The target is a blue light sensor protein from the Stenotrophomonas maltophilia group.

Target sequence: MPLHVLVYCSQAIPGLTFDQIDDLAKDAAAHNAIAGVTGVLLTDGKRSLQYLEGPEEGLALAYSRIINATSHLGVIELGRSEGGPRRFPYWSMRW

Starting binder sequence: NFRNLSEEEMDKRLENYLRVLFPALGEEPDDEDIDYAEIVRELREKGKVTVEYKGKKIIIYLFVNRSQ

Here is the predicted structure of the unmutated complex.
Amino acid sequence: MPLHVLVYCSQAIPGLTFDQIDDLAKDAAAHNAIAGVTGVLLTDGKRSLQYLEGPEEGLALAYSRIINATSHLGVIELGRSEGGPRRFPYWSMRW
Amino acid sequence: NFRNLSEEEMDKRLENYLRVLFPALGEEPDDEDIDYAEIVRELREKGKVTVEYKGKKIIIYLFVNRSQ
Repeated sequence: MPLHVLVYCSQAIPGLTFDQIDDLAKDAAAHNAIAGVTGVLLTDGKRSLQYLEGPEEGLALAYSRIINATSHLGVIELGRSEGGPRRFPYWSMRW
Repeated sequence: NFRNLSEEEMDKRLENYLRVLFPALGEEPDDEDIDYAEIVRELREKGKVTVEYKGKKIIIYLFVNRSQ
């Protein structure tokens, strides 16, 4: 069963606290659950990296929320996959 | 029975992704000191884990399909 995959990174706006990040992550989790999107978000408070899996339409919804969010800047798509065997997200490590 | 990817397969898959994604965030090529299996276990149980890595705090959130 092929899942679509999307990997991207971004930078948090200045002044974003960990409590604010936590609230944003919970909000994203709620929307992703409705869209059938699963994955992980990693952050050190300044940069974020997200790995998302799901149906194509669900990922499109999640990505639209990501690029329109005001909590981060510099959204860069690092990789995209249409499923299959385990593949690393294909990113150029140039961010 | 169609949902029956074993928990071990799901855990292994998540661990493999973290091994790639965690260093990418930190820009380190590898790190043998990270216990990815423990991170995966805590993520599945709590949906969130905080890891100390190279003197930095890294927070990981898991997005699941249901409220489980």

Every structure and binding effect described here is computed, not measured.

Mutating the binder's tyrosine 17 to phenylalanine, lysine 48 to methionine, lysine 56 to glutamate and isoleucine 59 to glutamate: good idea or bad idea? On the target, Tyr17 touches Tyr51 and hydrogen-bonds to Glu53, the lysines form salt bridges with Asp22 and Asp44 respectively, and Ile59 rests on Phe18.

Bad idea; predicted binding drops sharply, so the starting sequence remains the working design. The hydrogen bond and both salt bridges vanish, and Glu56 sits near the target's like-charged Asp44. Repulsion may contribute, but no single mutation can be blamed.

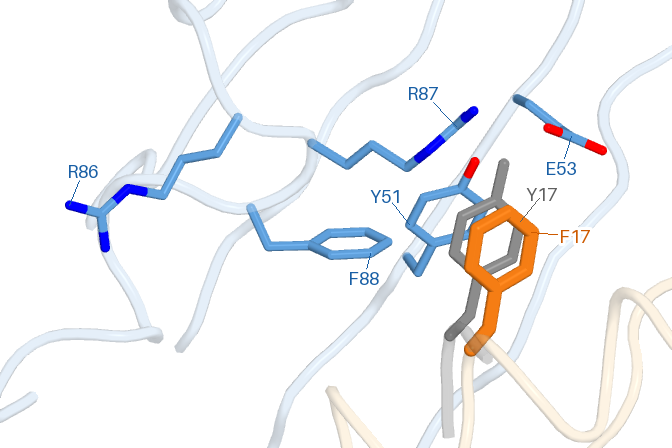
Tyrosine 17 to phenylalanine near target Tyr51, Glu53 and Phe88, with the old side chain gray, the new one orange and target residues blue. In every panel, a dashed line is a polar contact in that particular model; the text counts only contacts that most of the models share.

Does a candidate with glutamate 27 to methionine, lysine 56 to asparagine, tyrosine 61 to threonine and phenylalanine 63 to histidine hold on more tightly? Glu27 and Lys56 pair with target Arg47 and Asp44. On the binder's second strand, Tyr61 touches target Asp22, Ala25 and Leu41, while Phe63 nestles among target Ala28, Ala29, Thr38, Gly39, Leu41 and Leu52.

Seemingly not; its predicted grip loosens greatly, and it cannot be placed reliably on the target. Losing salt bridges and large nonpolar surfaces together is a plausible cause.

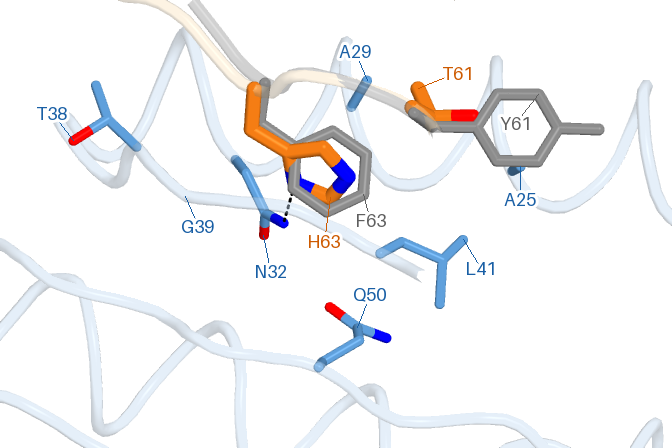
Phenylalanine 63 to histidine and tyrosine 61 to threonine, with target Ala25, Ala29 and Leu41.

Is phenylalanine 63 to histidine, on its own, an upgrade? The original ring fills that largely nonpolar pocket on the target.

No, a predicted downgrade. His63 keeps the backbone hydrogen bond to target Gly39 and adds a hydrogen bond to Gln50, but leaves Leu41 and Leu52. The polar gain apparently cannot repay the lost hydrophobic packing.

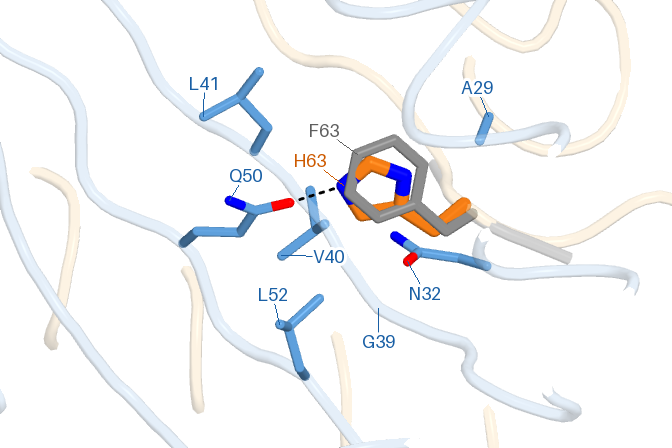
Phenylalanine 63 to histidine among target Gly39, Leu41, Gln50 and Leu52.

Would leucine 25 to tyrosine, isoleucine 59 to alanine, tyrosine 61 to leucine and asparagine 65 to leucine be a good idea together? Leu25, on the first helix, meets target Leu42, Thr43 and Arg47. Ile59 covers target Phe18, Tyr61 hydrogen-bonds to target Asp22, and Asn65 grazes target Thr38.

A bad one; predicted affinity plunges and no dependable binding arrangement emerges. Shrinking the strand's side chains may matter, though the mutations cannot be separated.

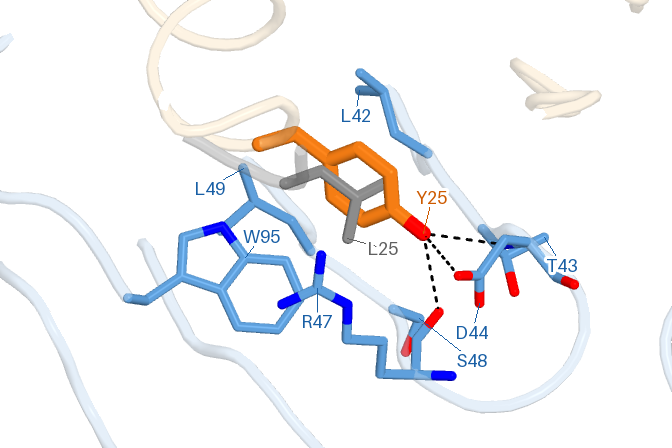
Leucine 25 to tyrosine beside target Leu42, Thr43 and Arg47.

Does isoleucine 59 to glutamine tighten the hold? Ile59 lies against target Phe18, and its backbone hydrogen-bonds to target Thr43.

Seemingly not; the modelled grip stays similar, and the mutation is dropped. The binder shifts, yet Gln59 keeps both interactions. Backbone pairing needs no particular side chain, which may explain the tolerance.

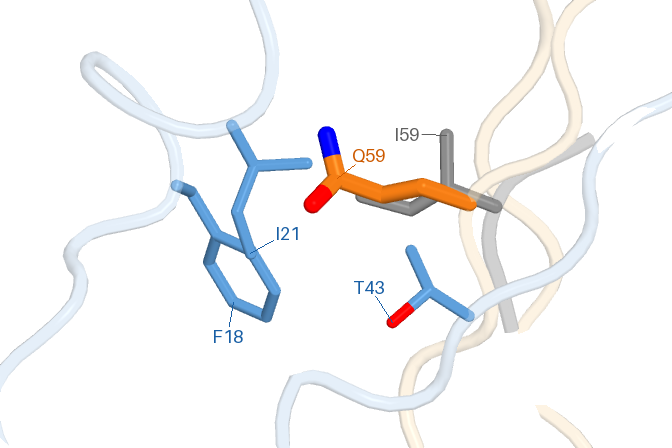
Isoleucine 59 to glutamine near target Phe18 and Thr43.

Is isoleucine 58 to threonine an upgrade? This strand residue only brushes target Thr43 and Asp44.

No, more of a predicted sidegrade. Thr58 stays at the margin. Binder Lys56 loses its salt bridge to target Asp44 at no evident cost, suggesting that this pair is dispensable.

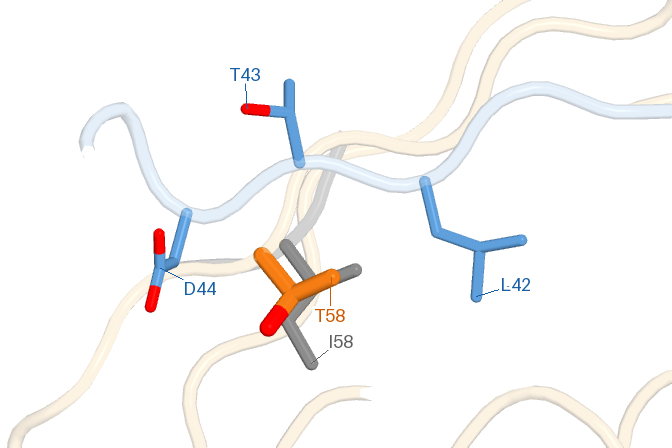
Isoleucine 58 to threonine near target Leu42, Thr43 and Asp44.

Valine 20 to leucine, phenylalanine 22 to tyrosine, leucine 25 to threonine and isoleucine 60 to glutamine: good or bad for binding? Val20 touches target Phe88 and Trp91, and the others all lean on target Leu42.

Bad; computed binding falls steeply, with no trustworthy placement of the binder. Surrounding the target's greasy Leu42 with more polar groups probably hurts, and could also disturb the binder's own fold.

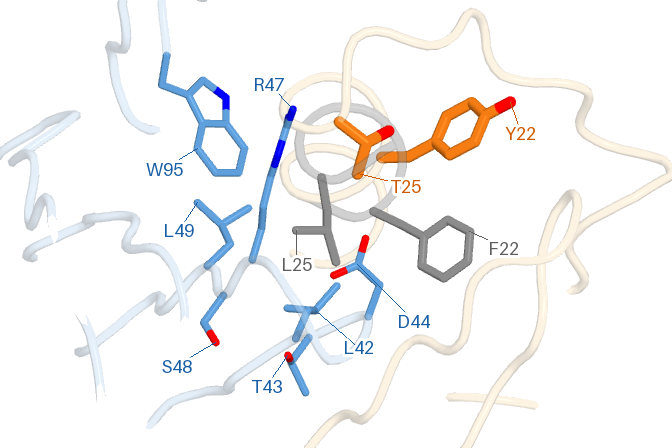
Leucine 25 to threonine and phenylalanine 22 to tyrosine, overlaid on the working design's pose near target Leu42, Thr43 and Arg47.

Does the phenylalanine 22 to lysine candidate cling more tightly? Phe22 reaches from the first helix to target Leu42.

Seemingly not; its predicted grip is little changed. Lys22 finds no lasting partner, but binder Leu21, Leu25 and Ile60 still cover target Leu42, perhaps making the ring redundant.

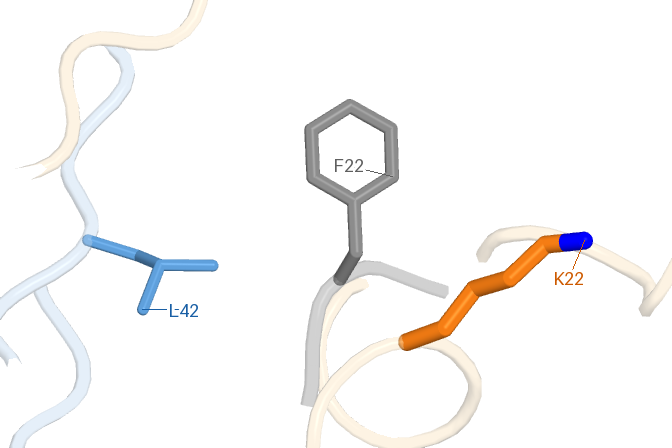
Phenylalanine 22 to lysine beside target Leu42.

Is tyrosine 17 to leucine an upgrade? Tyr17, on the first helix, presses against target Tyr51 and Glu53 and hydrogen-bonds to the latter.

Yes, a predicted upgrade, and this candidate becomes the working design. Leu17 keeps target Tyr51 but gives up Glu53, and binder Lys56 parts from target Asp44. These contacts do not explain the gain; a compact, helix-friendly side chain may simply fit better.

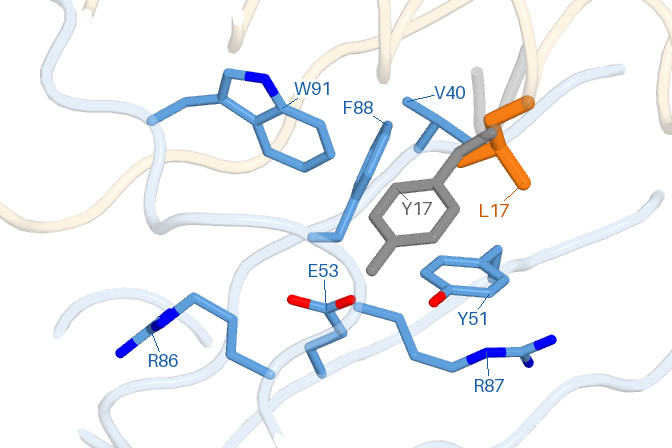
Tyrosine 17 to leucine near target Val40, Tyr51, Glu53 and Phe88.

With Leu17 in place, is it a good idea to combine leucine 14 to methionine, arginine 44 to lysine, isoleucine 60 to leucine and phenylalanine 63 to leucine? Leu14 skims target Val40, Arg44 has no steady partner, Ile60 touches target Leu42, and Phe63 occupies its pocket.

Bad idea; predicted binding drops. The binder shifts, and Leu63 loses target Ala28, Ala29, Thr38 and Leu52 while meeting Ala25, Val40 and Gln50. A poorer pocket fit is the natural suspect, though it is not isolated here.

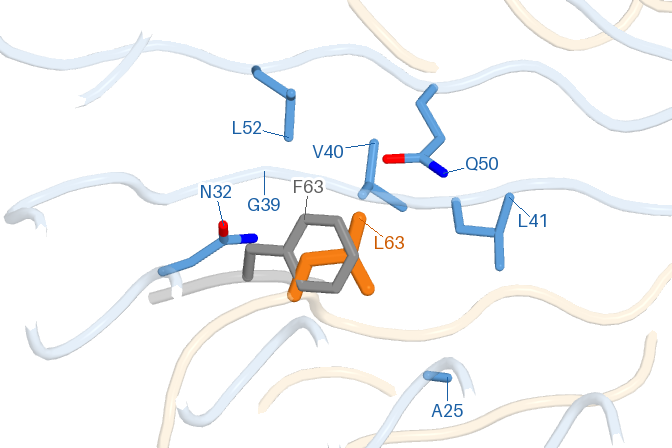
Phenylalanine 63 to leucine among target Ala25, Leu41 and Leu52.

Does glutamate 45 to alanine strengthen the grip? Glu45, on the second helix, makes no consistent contact with the target.

Seemingly not; the computed grip stays similar. Ala45 is equally uninvolved, so there is probably little to gain or lose.

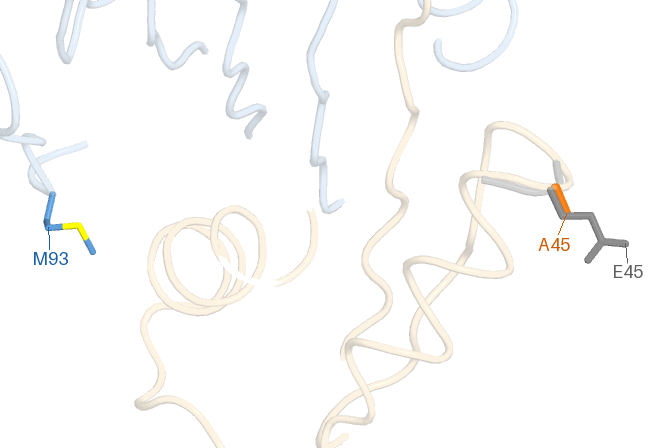
Glutamate 45 to alanine, shown with target Met93.

Is leucine 25 to phenylalanine an upgrade? Leu25 sits against target Leu42, Thr43 and Arg47, with a backbone hydrogen bond to Arg47.

No, a predicted sidegrade, so Leu25 stays. The ring also reaches target Asp44 and Leu49, but the hydrogen bond is absent, and the two changes may cancel.

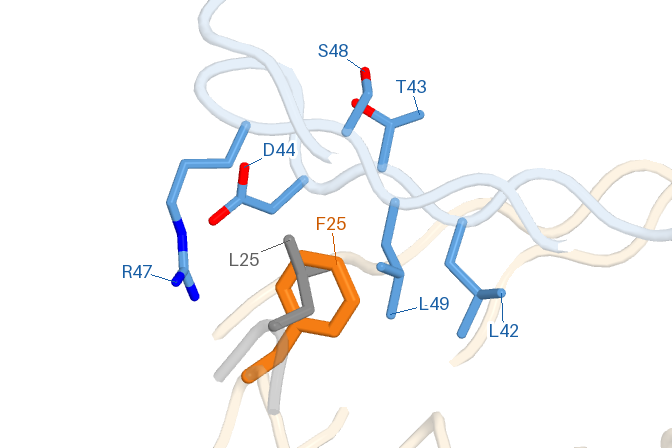
Leucine 25 to phenylalanine near target Leu42, Asp44, Arg47 and Leu49.

Leucine 21 to phenylalanine, glutamate 27 to tyrosine, glutamate 45 to methionine and asparagine 65 to histidine: good idea or bad? Leu21 contacts target Leu42, Leu49 and Tyr51, Glu27 pairs with target Arg47, Glu45 is free, and Asn65 touches target Thr38.

Neither, really; predicted binding holds steady and the candidate is set aside. Phe21 extends to target Val7 and Gln50, while Tyr27 forfeits the salt bridge. Extra packing may offset that loss, or neither may matter much.

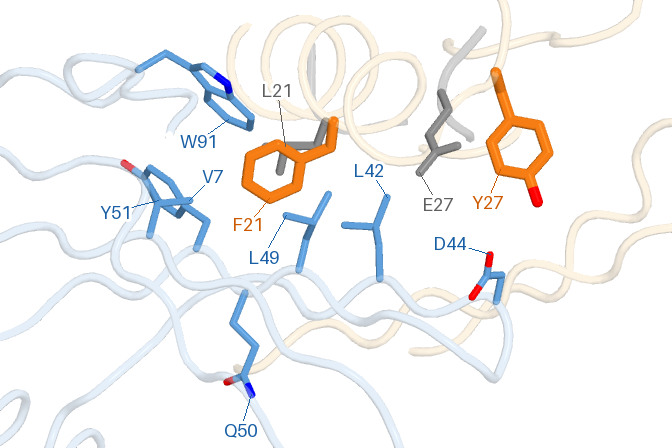
Leucine 21 to phenylalanine and glutamate 27 to tyrosine, with target Val7, Leu42, Asp44 and Tyr51.

Does a candidate with leucine 14 to phenylalanine, isoleucine 59 to valine, leucine 62 to asparagine and arginine 66 to lysine hold on more tightly? Leu14 and Leu62 lightly touch target Val40, Ile59 rests on target Phe18, and Arg66 has no regular partner.

Seemingly not; its predicted grip loosens, even though Phe14 packs against target Val40 and Phe88 and Val59 keeps its contacts. The interface offers no clear explanation. Asparagine favors strands less than leucine does, so Asn62 might unsettle the binder.

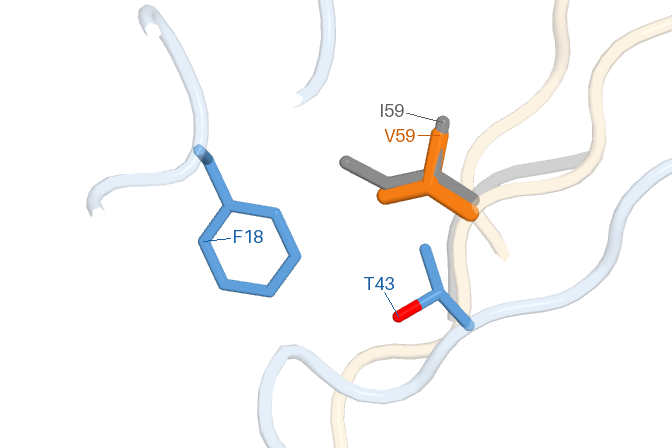
Isoleucine 59 to valine near target Phe18 and Thr43.

Is arginine 13 to tyrosine an upgrade? Arg13, on the first helix, does not steadily engage the target.

No, a sidegrade in the prediction, and it is not kept. Tyr13 hydrogen-bonds to target Tyr51 and Glu53, but such bonds may merely replace those made with water.

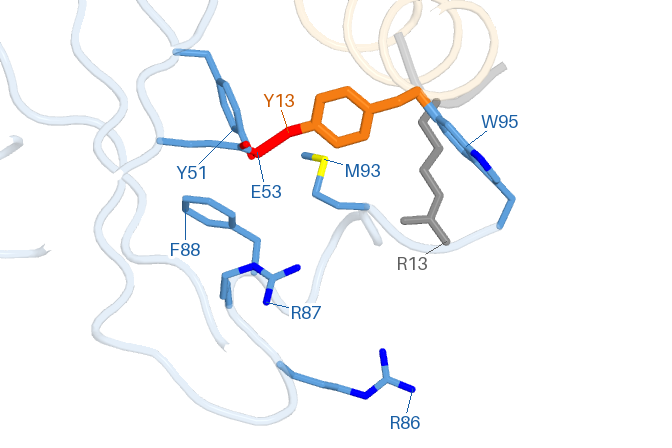
Arginine 13 to tyrosine near target Tyr51 and Glu53.

Isoleucine 59 to valine by itself: good idea or bad? Ile59 packs against target Phe18 and pairs its backbone with target Thr43.

Neither; predicted affinity holds level. Val59 preserves both interactions, as glutamine did. The earlier decline involving this mutation therefore probably arose from its companions or their combination.

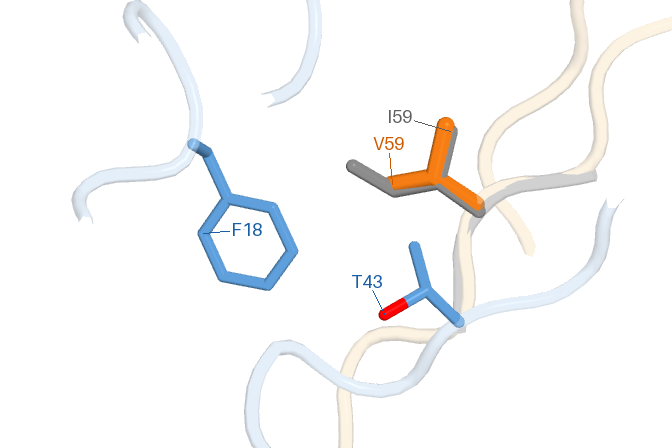
Isoleucine 59 to valine on its own, with target Phe18 and Thr43.

Does phenylalanine 63 to methionine give a firmer hold? Phe63 spans the target pocket from Ala28 and Ala29 to Thr38 and Leu52.

Seemingly not; the modelled grip weakens. Met63 keeps the alanines and Leu41 and adds Val40, but misses Thr38 and Leu52. Hydrophobicity alone appears insufficient, and the flat, rigid ring probably fits best.

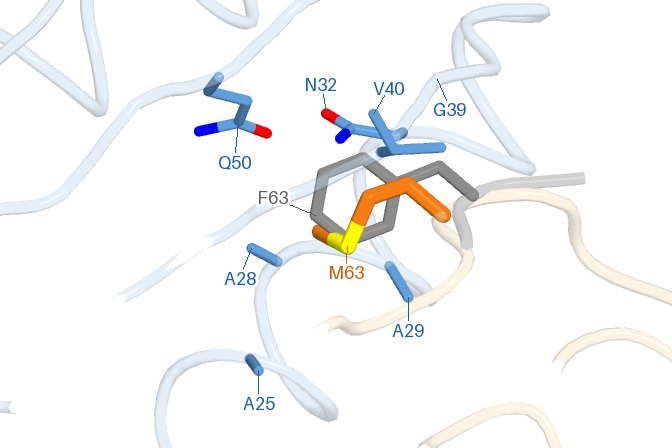
Phenylalanine 63 to methionine among target Ala28, Ala29 and Val40.

Is the combination of arginine 13 to glutamate, arginine 44 to glutamate, glutamate 45 to lysine and phenylalanine 63 to tryptophan an upgrade? Of these, only Phe63, in its pocket, consistently touches the target.

No, a predicted downgrade. Trp63 retains the pocket contacts and adds target Gln50, while the reversed charges find no partners. The bigger ring may crowd the site, but the charge changes could also be responsible.

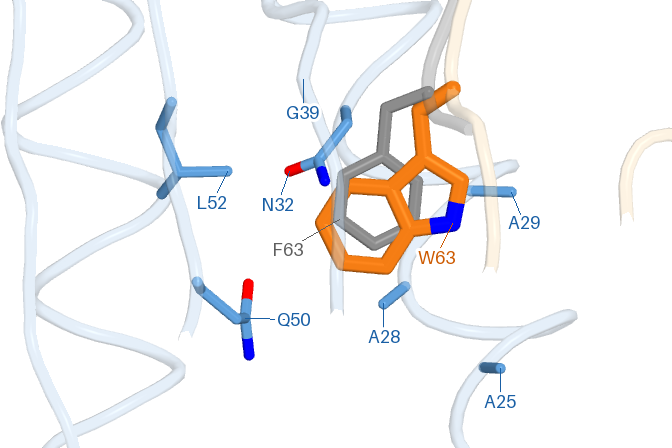
Phenylalanine 63 to tryptophan among target Ala28, Ala29, Gln50 and Leu52.

Arginine 13 to tyrosine, leucine 25 to phenylalanine, glycine 26 to threonine and lysine 56 to arginine: good idea or bad? In the working design, Arg13 and Lys56 lack steady partners, Leu25 meets target Leu42, Thr43 and Arg47, and Gly26 grazes that arginine.

Good idea; predicted affinity rises, and all four mutations are kept. Tyr13 hydrogen-bonds to target Glu53. Phe25 spreads onto target Asp44, Ser48 and Leu49, this time retaining the backbone bond to Arg47. Arg56 forms a salt bridge with target Asp44 despite the nearby positive Arg47, and Thr26 makes no lasting contact. Since Tyr13 and Phe25 were each neutral alone, the gain may come from the other mutations or from cooperation among them.

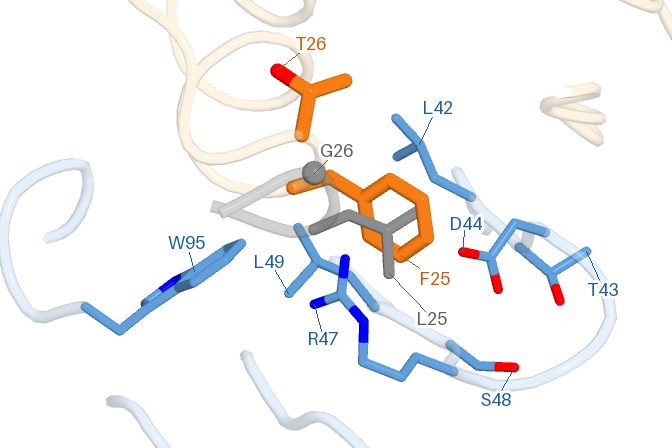
Leucine 25 to phenylalanine and glycine 26 to threonine, with target Leu42, Asp44, Arg47 and Leu49.

This candidate is the best overall and is predicted to bind far better than the start. It carries Tyr13, Leu17, Phe25, Thr26 and Arg56.

Final binder sequence: NFRNLSEEEMDKYLENLLRVLFPAFTEEPDDEDIDYAEIVRELREKGKVTVEYKGRKIIIYLFVNRSQ

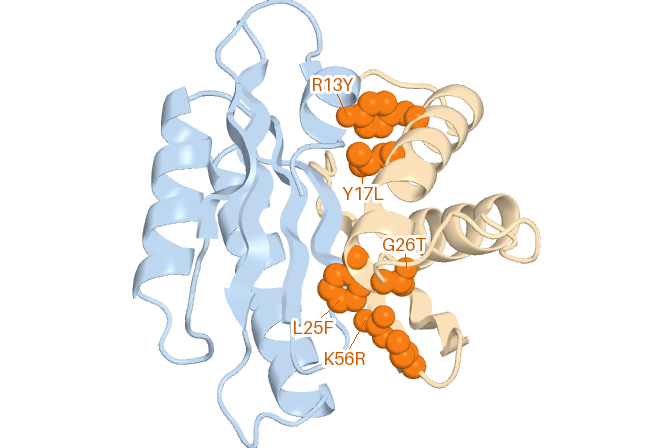
The whole final complex, with the target pale blue, the binder pale orange and side chains that differ from the start as orange spheres.

For this target, the predictions favor a binder strand whose backbone pairs with target Gly39, Leu41 and Thr43. That strand does best with phenylalanine at 63, reaching from target Ala28 and Ala29 to Leu52; histidine and methionine each weaken predicted binding, and leucine and tryptophan appear only in weaker combinations. Binder Tyr61, bonded to target Asp22, seems worth keeping, although it is never changed alone.

Alongside the strand, the predictions favor a hydrophobic helix face over target Leu42, Leu49 and Tyr51, with leucine rather than tyrosine at binder position 17 and leucine or phenylalanine at 21 and 25. Binder Tyr13 and Arg56 suit the target's acidic Glu53 and Asp44, but their benefit appears only within a combination. Binder positions 22, 45, 58 and 59 tolerate the single mutations tried. The predictions discourage trading pocket packing for a hydrogen bond and, less certainly, making several neighbors of target Leu42 polar at once or placing a negative charge beside target Asp44.